# Side-chain replacements in an antibody Fv directed at a DUF5615 domain-containing protein

The target is a DUF5615 domain-containing protein from Alphaproteobacteria.

Target sequence (residues cited without a prefix): MKFLIDANLPDQLTREFVDAGHECTHVETILPRYSPDTTIARIANETGAVVVSRDSDYAQFSRDGLLTAPLIWVRLGNLRRAALAAAIRSRLPAIINSIEAGERIIVIR

Starting Fv (heavy chain H: and light chain L:, each numbered sequentially): VH: EVQLQQSGAELVRAGSSVKMSCKASGYIFTNYAINWVKQRPGQGLEWIGYINPDKGSTKYNEKFKGKTTLTVDKSSSTAYMQLRSLTSEDSAVYFCARLFNLFASDENYYWGQGTTLTVSS VL: DISMTQGTSSLSARLGDRVTISCRASQDITNYLNWYQQKPDGTVSLLIYYADYLASGVPSRFSGSGSGTDYSLTISTLEQEDIATYFCQQGYLLPFTFGGGTKLEIK

In silico complex, binder last:
């Protein structure tokens, strides 16, 4: 499965997805800083990548049909990077199952 | 308003098959999995499996593989469950449900009213 | 498979009592724990999701608590309409699994 991590999340999160056997790219490795959310959504749709972001705009894009790729919407509080990575790692089996079942917006709290 | 409307009660003979329906309304059918749950008197609730309504792909509880077939009709927003080789153990209430809200929203949790199946010998 | 164990299959209490129903998972389920109410007519509805979030329209006398493997549903002040069977369910791994149910009666 392919994942695309938005700029509002740390690059080190890519390790959690890769360690689980998935492809994962942070947007800052492939796009200029401050690229619009609509550009990221288009790339996700074209590549089939699951968007991972804190930004509520992607949830709205999904409801409007602008984002057809799945969304992981991270609504965890202001965790330090290690705690955020652990939170994603522990939830990842449940997240993958939801995506495979066809769920479009997966919220993490 | 989200609704899952299930077909009516069934009385069927042992050895036969039955197919029951779950019609969805009030949301985009292809965006959410349809799960099925069995309830026998005194035995609680058992998850049967789900169908991905966009792809038609399924996942079954191992206990129900070979017994159950899940399908969808996208054009009518309807999910179906077929049970084969019926025995008295299949007499139960069967629910369709949206259950994949693992992540803190109640907007993804809805149950149909249930379909009662009685298998006669 | 993750087994879910409810502490009792039936419970009798008086109107106005505080009632607590326990649920234990066979492994850490990371708060992916829901509580359902099944009324005597067979209708199933969500009470609590993600261990402690109250579902829309559910009276505030219901609350959830717990983490890891141990979870609880509490009714602060029991009312007549609370006659029902209560199920916990883990949503962490497939197959999804339910507790055996706790039938609540008013004595």
């Amino acid at each position: 499965m392919k994942f695309l991590i938005d700029a509002n999340l740390p690059d080190q999160l890519t390790r959690e997805f890769v360690d689980a056997g998935h492809e994962c790219t942070h947007v800052e490795t492939i796009l200029p800083r401050y690229s619009p959310d609509t550009t990221i959504a288009r790339i996700a749709n074209e590549t089939g990548a699951v968007v991972v972001s804190r930004d509520s705009d992607y949830a709205q894009f999904s409801r409007d049909g602008l984002l057809t790729a799945p969304l992981i919407w991270v609504r965890l509080g202001n965790l330090r990077r290690a705690a955020l990575a652990a939170a994603i790692r522990s939830r990842l089996p449940a997240i993958i199952n939801s995506i495979e079942a066809g769920e479009r917006i997966i919220v993490i709290r | 308003e989200v609704q899952l409307q299930q077909s009516g009660a069934e009385l069927v003979r042992a050895g036969s098959s039955v197919k029951m329906s779950c019609k969805a309304s009030g949301y985009i059918f292809t965006n959410y999995a349809i799960n099925w749950v069995k309830q026998r008197p005194g035995q609680g609730l058992e998850w049967i499996g789900y169908i991905n309504p966009d792809k038609g792909s399924t996942k079954y509880n191992e206990k129900f593989k070979g017994k159950t077939t899940l399908t969808v009709d996208k054009s009518s927003s309807t999910a179906y469950m077929q049970l084969r080789s019926l025995t008295s153990e299949d007499s139960a209430v069967y629910f369709c449900a949206r259950l994949f809200n693992l992540f803190a929203s109640d907007e993804n949790y809805y149950w149909g009213q249930g379909t009662t199946l009685t298998v006669s010998s | 498979d993750i087994s879910m164990t409810q502490g009792t299959s039936s419970l009798s209490a008086r109107l106005g009592d505080r009632v607590t129903i326990s649920c234990r998972a066979s492994q850490d389920i990371t708060n992916y724990l829901n509580w359902y109410q099944q009324k005597p007519d067979g209708t199933v509805s969500l009470l609590i999701y993600y261990a402690d979030y109250l579902a829309s329209g559910v009276p505030s006398r219901f609350s959830g608590s717990g983490s890891g493997t141990d979870y609880s549903l509490t009714i602060s002040t029991l009312e007549q309409e609370d006659i029902a069977t209560y199920f916990c369910q883990q949503g962490y791994l497939l197959p999804f699994t339910f507790g055996g149910g706790t039938k609540l009666e008013i004595k």

Every structure and outcome described here is a computed prediction, not a laboratory measurement.

1. With H:D54N in CDR-H2 and L:Y92I in CDR-L3, predicted affinity is lower than that of the starting design, the first incumbent. H:D54 forms a salt bridge with R104, whereas neutral asparagine holds no steady contact. L:Y92 hydrogen-bonds to the backbone of S90, but isoleucine has no hydroxyl and only grazes A94 and N97. Either loss could be responsible.

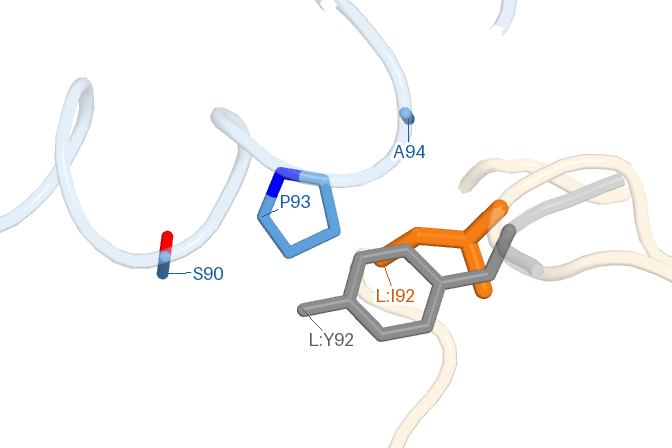
L:Y92I near S90, P93 and A94, with the old side chain in gray, the new one in orange and target residues in blue. Throughout, dashed lines are the polar contacts of just the one model drawn; the description keeps to bonds found in a majority of the models.

2. Combining H:N31S in CDR-H1 with H:Y50R in CDR-H2 is predicted to reduce affinity sharply. H:N31 rests against R104, which the shorter serine merely brushes. H:R50 keeps the tyrosine's contact with A101 and adds a salt bridge to E103, yet H:Y32 and the H:A33 backbone lose E103, and H:D54 loses R104. New contacts from H:L102 to I95 and V107 suggest a shifted pose.

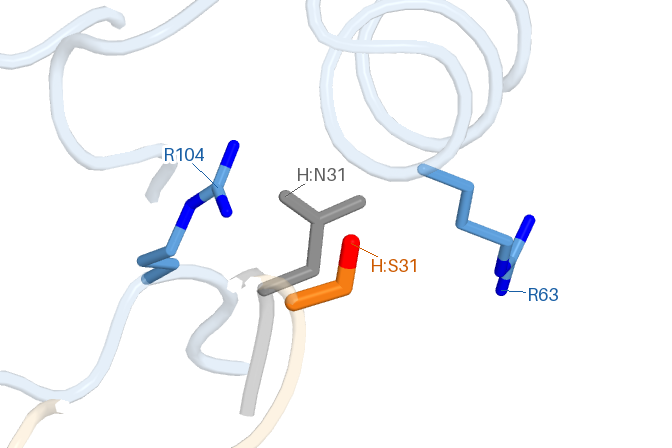
H:N31S near R63 and R104, with the old binder laid onto the new pose.

3. The candidate carrying H:F100Y in CDR-H3 and L:Y53A in CDR-L2 underperforms the incumbent in modelled binding. H:F100 spans N97, S98, A101 and E103, while tyrosine keeps only the last two, perhaps because its hydroxyl fits poorly. Alanine gives up most of the contact between L:Y53 and R109. H:Y32 and H:A33 again disengage from E103.

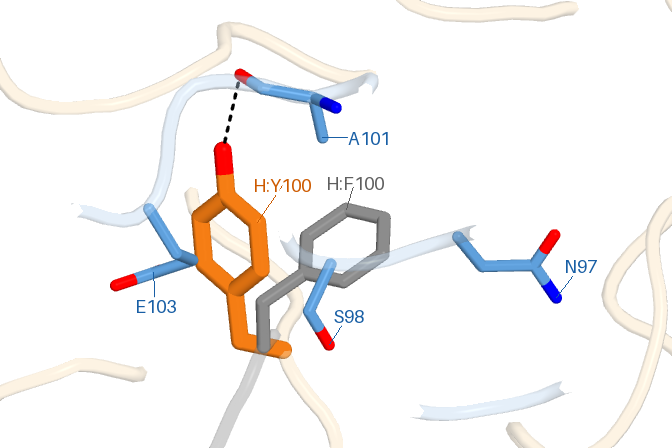
H:F100Y beside N97, S98, A101 and E103.

4. As a result of H:A104D in CDR-H3 and L:T30V in CDR-L1, predicted affinity is gained, and this candidate becomes the incumbent. L:T30 only skims S90 and R91. Valine, with a methyl in place of the hydroxyl, settles against R91, plausibly favoring the aliphatic part of that side chain. H:A104 has no steady contact and aspartate just reaches I105, so the contacts say little about its contribution.

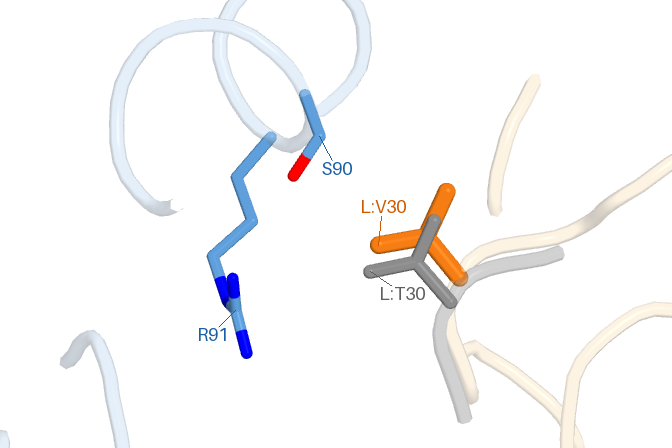
L:T30V beside S90 and R91.

5. H:D54K with L:L94Y, in CDR-L3, leaves the predicted advantage with the incumbent. H:D54 by now touches R104 only lightly, and lysine, which shares the arginine's charge, makes no steady contact. Tyrosine meets N97 as leucine does. H:D104 gains a salt bridge to R109, but H:Y32 and H:A33 release E103, and H:F100 loses S98.

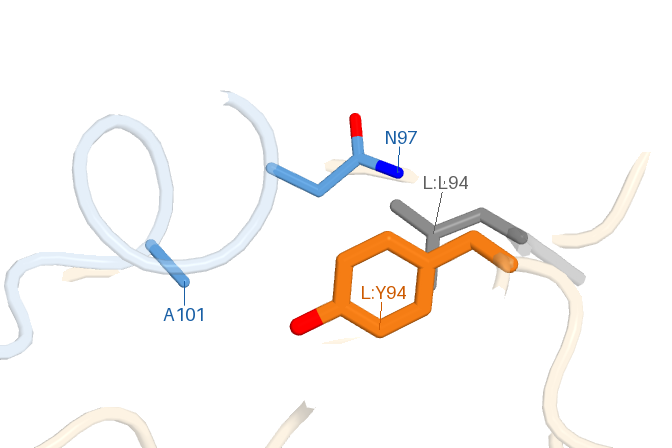
L:L94Y near N97 and A101.

6. With H:N31W and H:Y32H, both in CDR-H1, predicted affinity is higher, and both are carried into a new incumbent. H:N31 lies against R104 and shares a backbone-to-backbone hydrogen bond with it. Tryptophan forgoes that bond but reaches both R63 and R104, and its broad ring is well suited to arginines. Histidine keeps the tyrosine's contact with E103 and adds a hydrogen bond to it. The gain cannot be divided between the two.

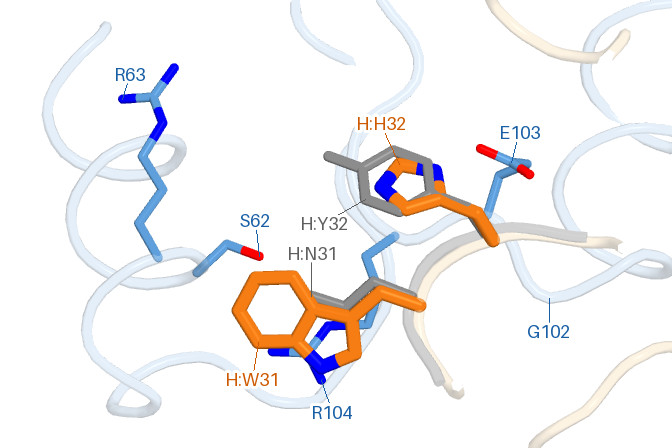
H:N31W and H:Y32H among S62, R63, G102, E103 and R104.

7. H:N52L in CDR-H2, together with L:L94I, is predicted to reduce affinity greatly. H:N52 hydrogen-bonds to the backbone of E100, near the end of a target helix. Leucine contacts A101 and G102 but cannot make that bond. Isoleucine preserves the light-chain contact with N97. CDR-H1 also loosens: H:W31 loses R63, H:H32 no longer rests on E103, and the H:A33 backbone bond disappears.

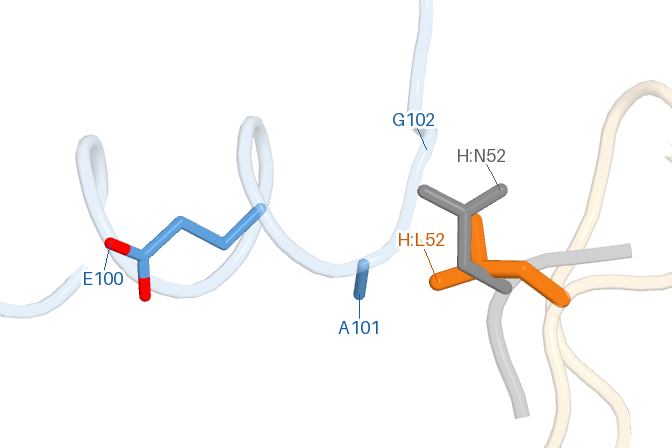
H:N52L beside E100, A101 and G102.

8. A candidate pairing H:N52L with L:Y32A, in CDR-L1, falls far short of the incumbent in modelled binding. Leucine again touches A101 without bonding to E100, and the same CDR-H1 contacts vanish, suggesting that H:N52 helps hold the neighboring loop in place. The L:Y32 ring covers R91 and A94, and alanine is too short to hold either. H:F103 picks up A94 and I106 without evidently compensating.

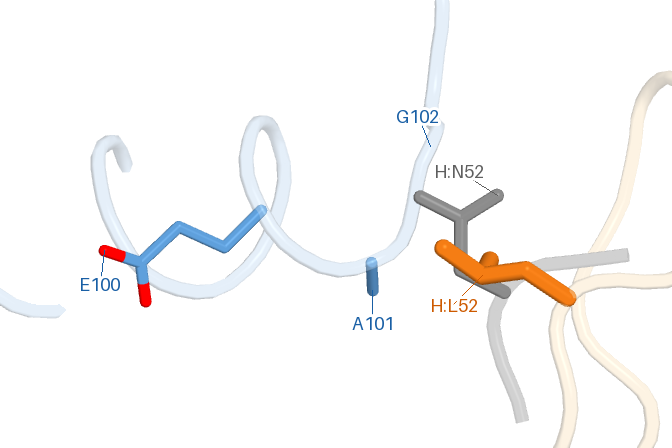
H:N52L near E100, A101 and G102.

9. As a result of H:A33M in CDR-H1 and L:Y92E, much predicted affinity is lost. In the incumbent, H:A33 sits against A101 with its backbone bonded to E103, while L:Y92 bonds to the S90 backbone and touches A94. The candidate cannot be placed reliably on the target, so its contacts are unknown. Methionine may crowd a tight site, or glutamate may substitute poorly for the ring.

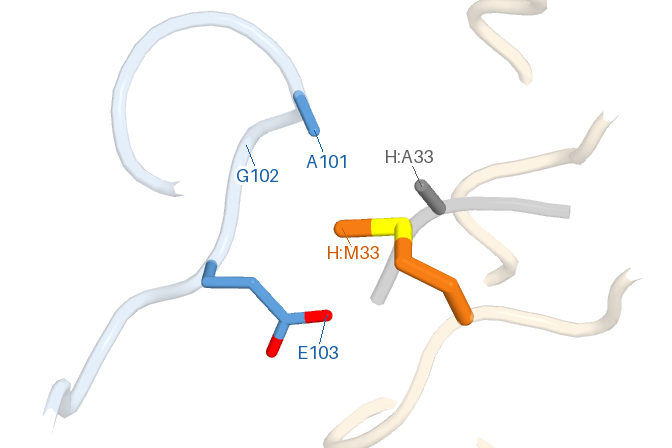
H:A33M with A101, G102 and E103.

10. Set against the incumbent, H:N52D with L:L94K is at a large predicted disadvantage. Aspartate matches asparagine in size and still touches A101, but lacks the amide donor, and the bond to the E100 backbone is lost. Lysine retains the leucine's contact with N97 and adds both a hydrogen bond to it and a salt bridge to E100. As with leucine at H:52, the missing backbone bond is a likely cost, which these additions do not offset.

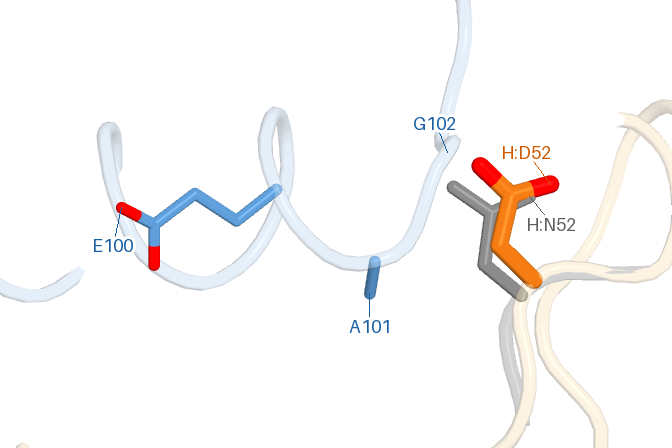
H:N52D beside E100, A101 and G102.

11. With H:Y50F and H:F100I, predicted affinity is lower. Phenylalanine at H:50 keeps the contact with A101, so the contacts reveal no cost of removing the hydroxyl. Isoleucine at H:100 retains S98, A101 and E103 but loses N97. A branched side chain may cover this stretch of helix less completely than a flat ring.

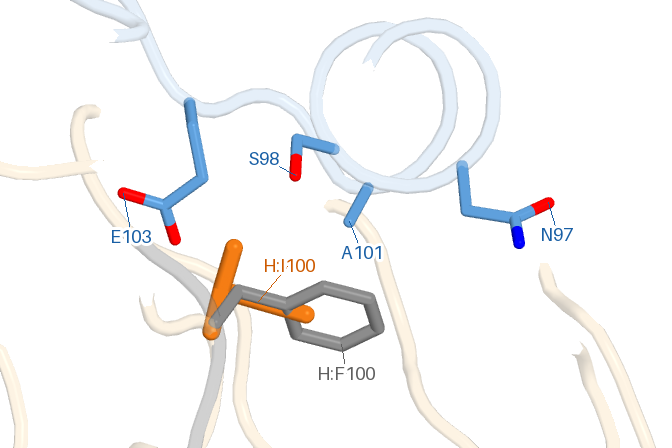
H:F100I beside N97, S98, A101 and E103.

12. The pair H:W31D and H:F100L is predicted to reduce affinity. Aspartate stays against R104 and forms a salt bridge with it, but gives up the tryptophan's reach to R63. Leucine keeps only E103, leaving the helical residues N97, S98 and A101. Tyrosine, isoleucine and leucine at H:100 thus all lose N97, although each is tested alongside another replacement.

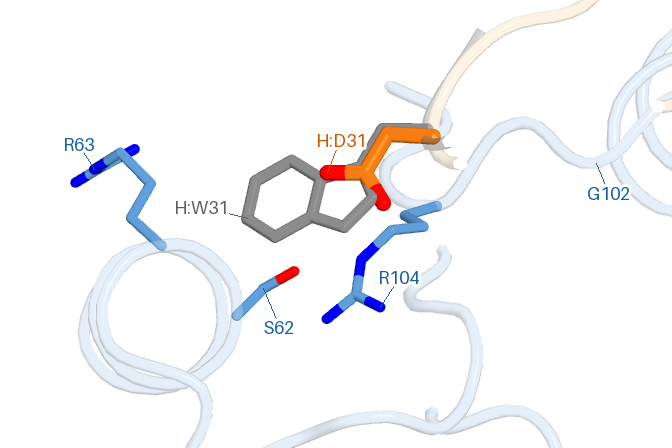
H:W31D among S62, R63, G102 and R104.

13. The candidate bearing H:Y50I and L:Y32L substantially underperforms the incumbent in modelled binding. Isoleucine still contacts A101, as the tyrosine does. Leucine at L:32 loses R91 and only brushes A94, and L:Y92 loses A94 as well. Together with the earlier alanine, this suggests that the helix needs a ring's breadth at L:32, though H:Y50I may share the cost.

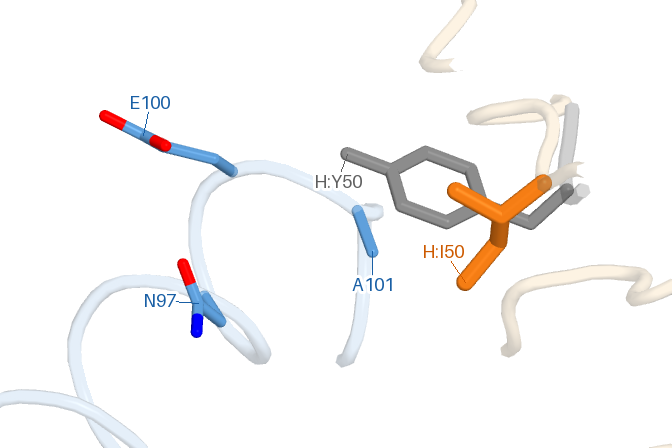
H:Y50I near N97, E100 and A101.

14. Through the reversion L:V30T and the replacement L:Y92F, predicted affinity is lost. Valine lies against S90 and R91, and threonine again only skims them. Phenylalanine keeps A94 and adds P93, but without a hydroxyl it cannot bond to the S90 backbone. Both replacements loosen the contact with the same part of the helix, and either may matter.

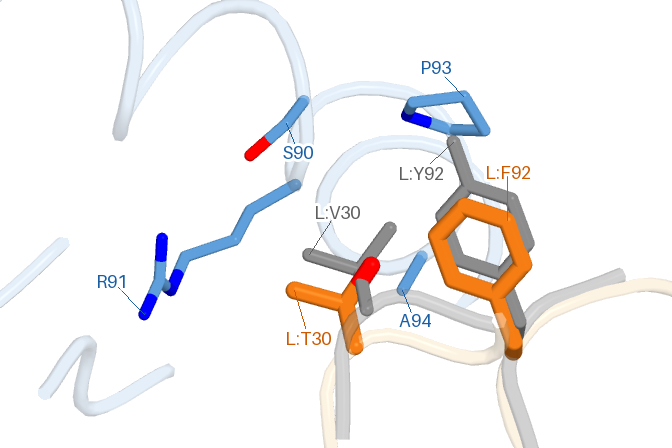
L:Y92F and L:V30T along S90, R91, P93 and A94.

15. H:I51L in CDR-H2 with L:Y53W gives an approximate tie in predicted binding, and the incumbent stays. Isoleucine and leucine both make only marginal contact with A101. Tryptophan lies against R109 as tyrosine does, suggesting that either ring serves. H:W31 gains S62 and a backbone bond with R104, to no clear net benefit.

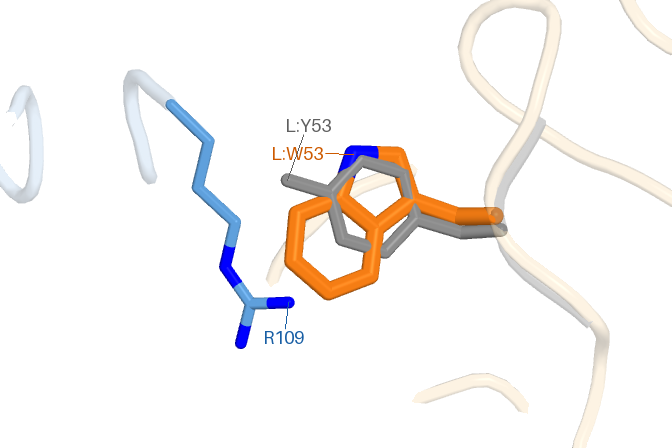
L:Y53W beside R109.

The best design overall is candidate 6, which carries H:N31W, H:Y32H, H:A104D and L:T30V. It is predicted to bind far better than the starting design, and its interface is modelled with confidence.

Final sequence: VH: EVQLQQSGAELVRAGSSVKMSCKASGYIFTWHAINWVKQRPGQGLEWIGYINPDKGSTKYNEKFKGKTTLTVDKSSSTAYMQLRSLTSEDSAVYFCARLFNLFDSDENYYWGQGTTLTVSS VL: DISMTQGTSSLSARLGDRVTISCRASQDIVNYLNWYQQKPDGTVSLLIYYADYLASGVPSRFSGSGSGTDYSLTISTLEQEDIATYFCQQGYLLPFTFGGGTKLEIK

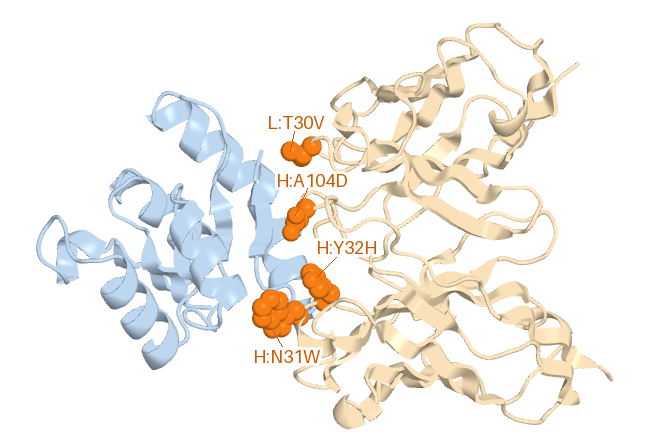
The final complex, with the target in pale blue, the binder in pale orange and the side chains that differ from the start as orange spheres.

Because every candidate carries two replacements, preferences at single positions remain inferences. Along the target helix from S90 to A101, the predictions favor close nonpolar and aromatic cover: valine at L:30 against S90 and R91, tyrosine at L:32 over R91 and A94, leucine at L:94 against N97, phenylalanine at H:100 across N97, S98 and A101, and tyrosine at H:50 beside A101. They also favor side chains that can donate hydrogen bonds to its backbone, namely tyrosine at L:92 for S90 and asparagine at H:52 for E100.

Around the following loop, the predictions favor tryptophan at H:31 against R63 and R104, histidine at H:32 bonded to E103, and a small alanine at H:33 whose backbone also bonds to E103. Beyond it, the untested H:N101, H:F103 and L:Y50 engage the strand at I105 and V107, and R109 accepts tyrosine or tryptophan at L:53. Aspartate is retained at H:54 and H:104, though neither makes a firm contact in the final model.

The predictions disfavor removing the backbone-directed donors, shrinking the rings at L:32 and H:100, and disturbing the hold of CDR-H1 on E103. They give no support to trading these features for salt bridges, since every candidate that gains one is predicted to bind less well than its incumbent.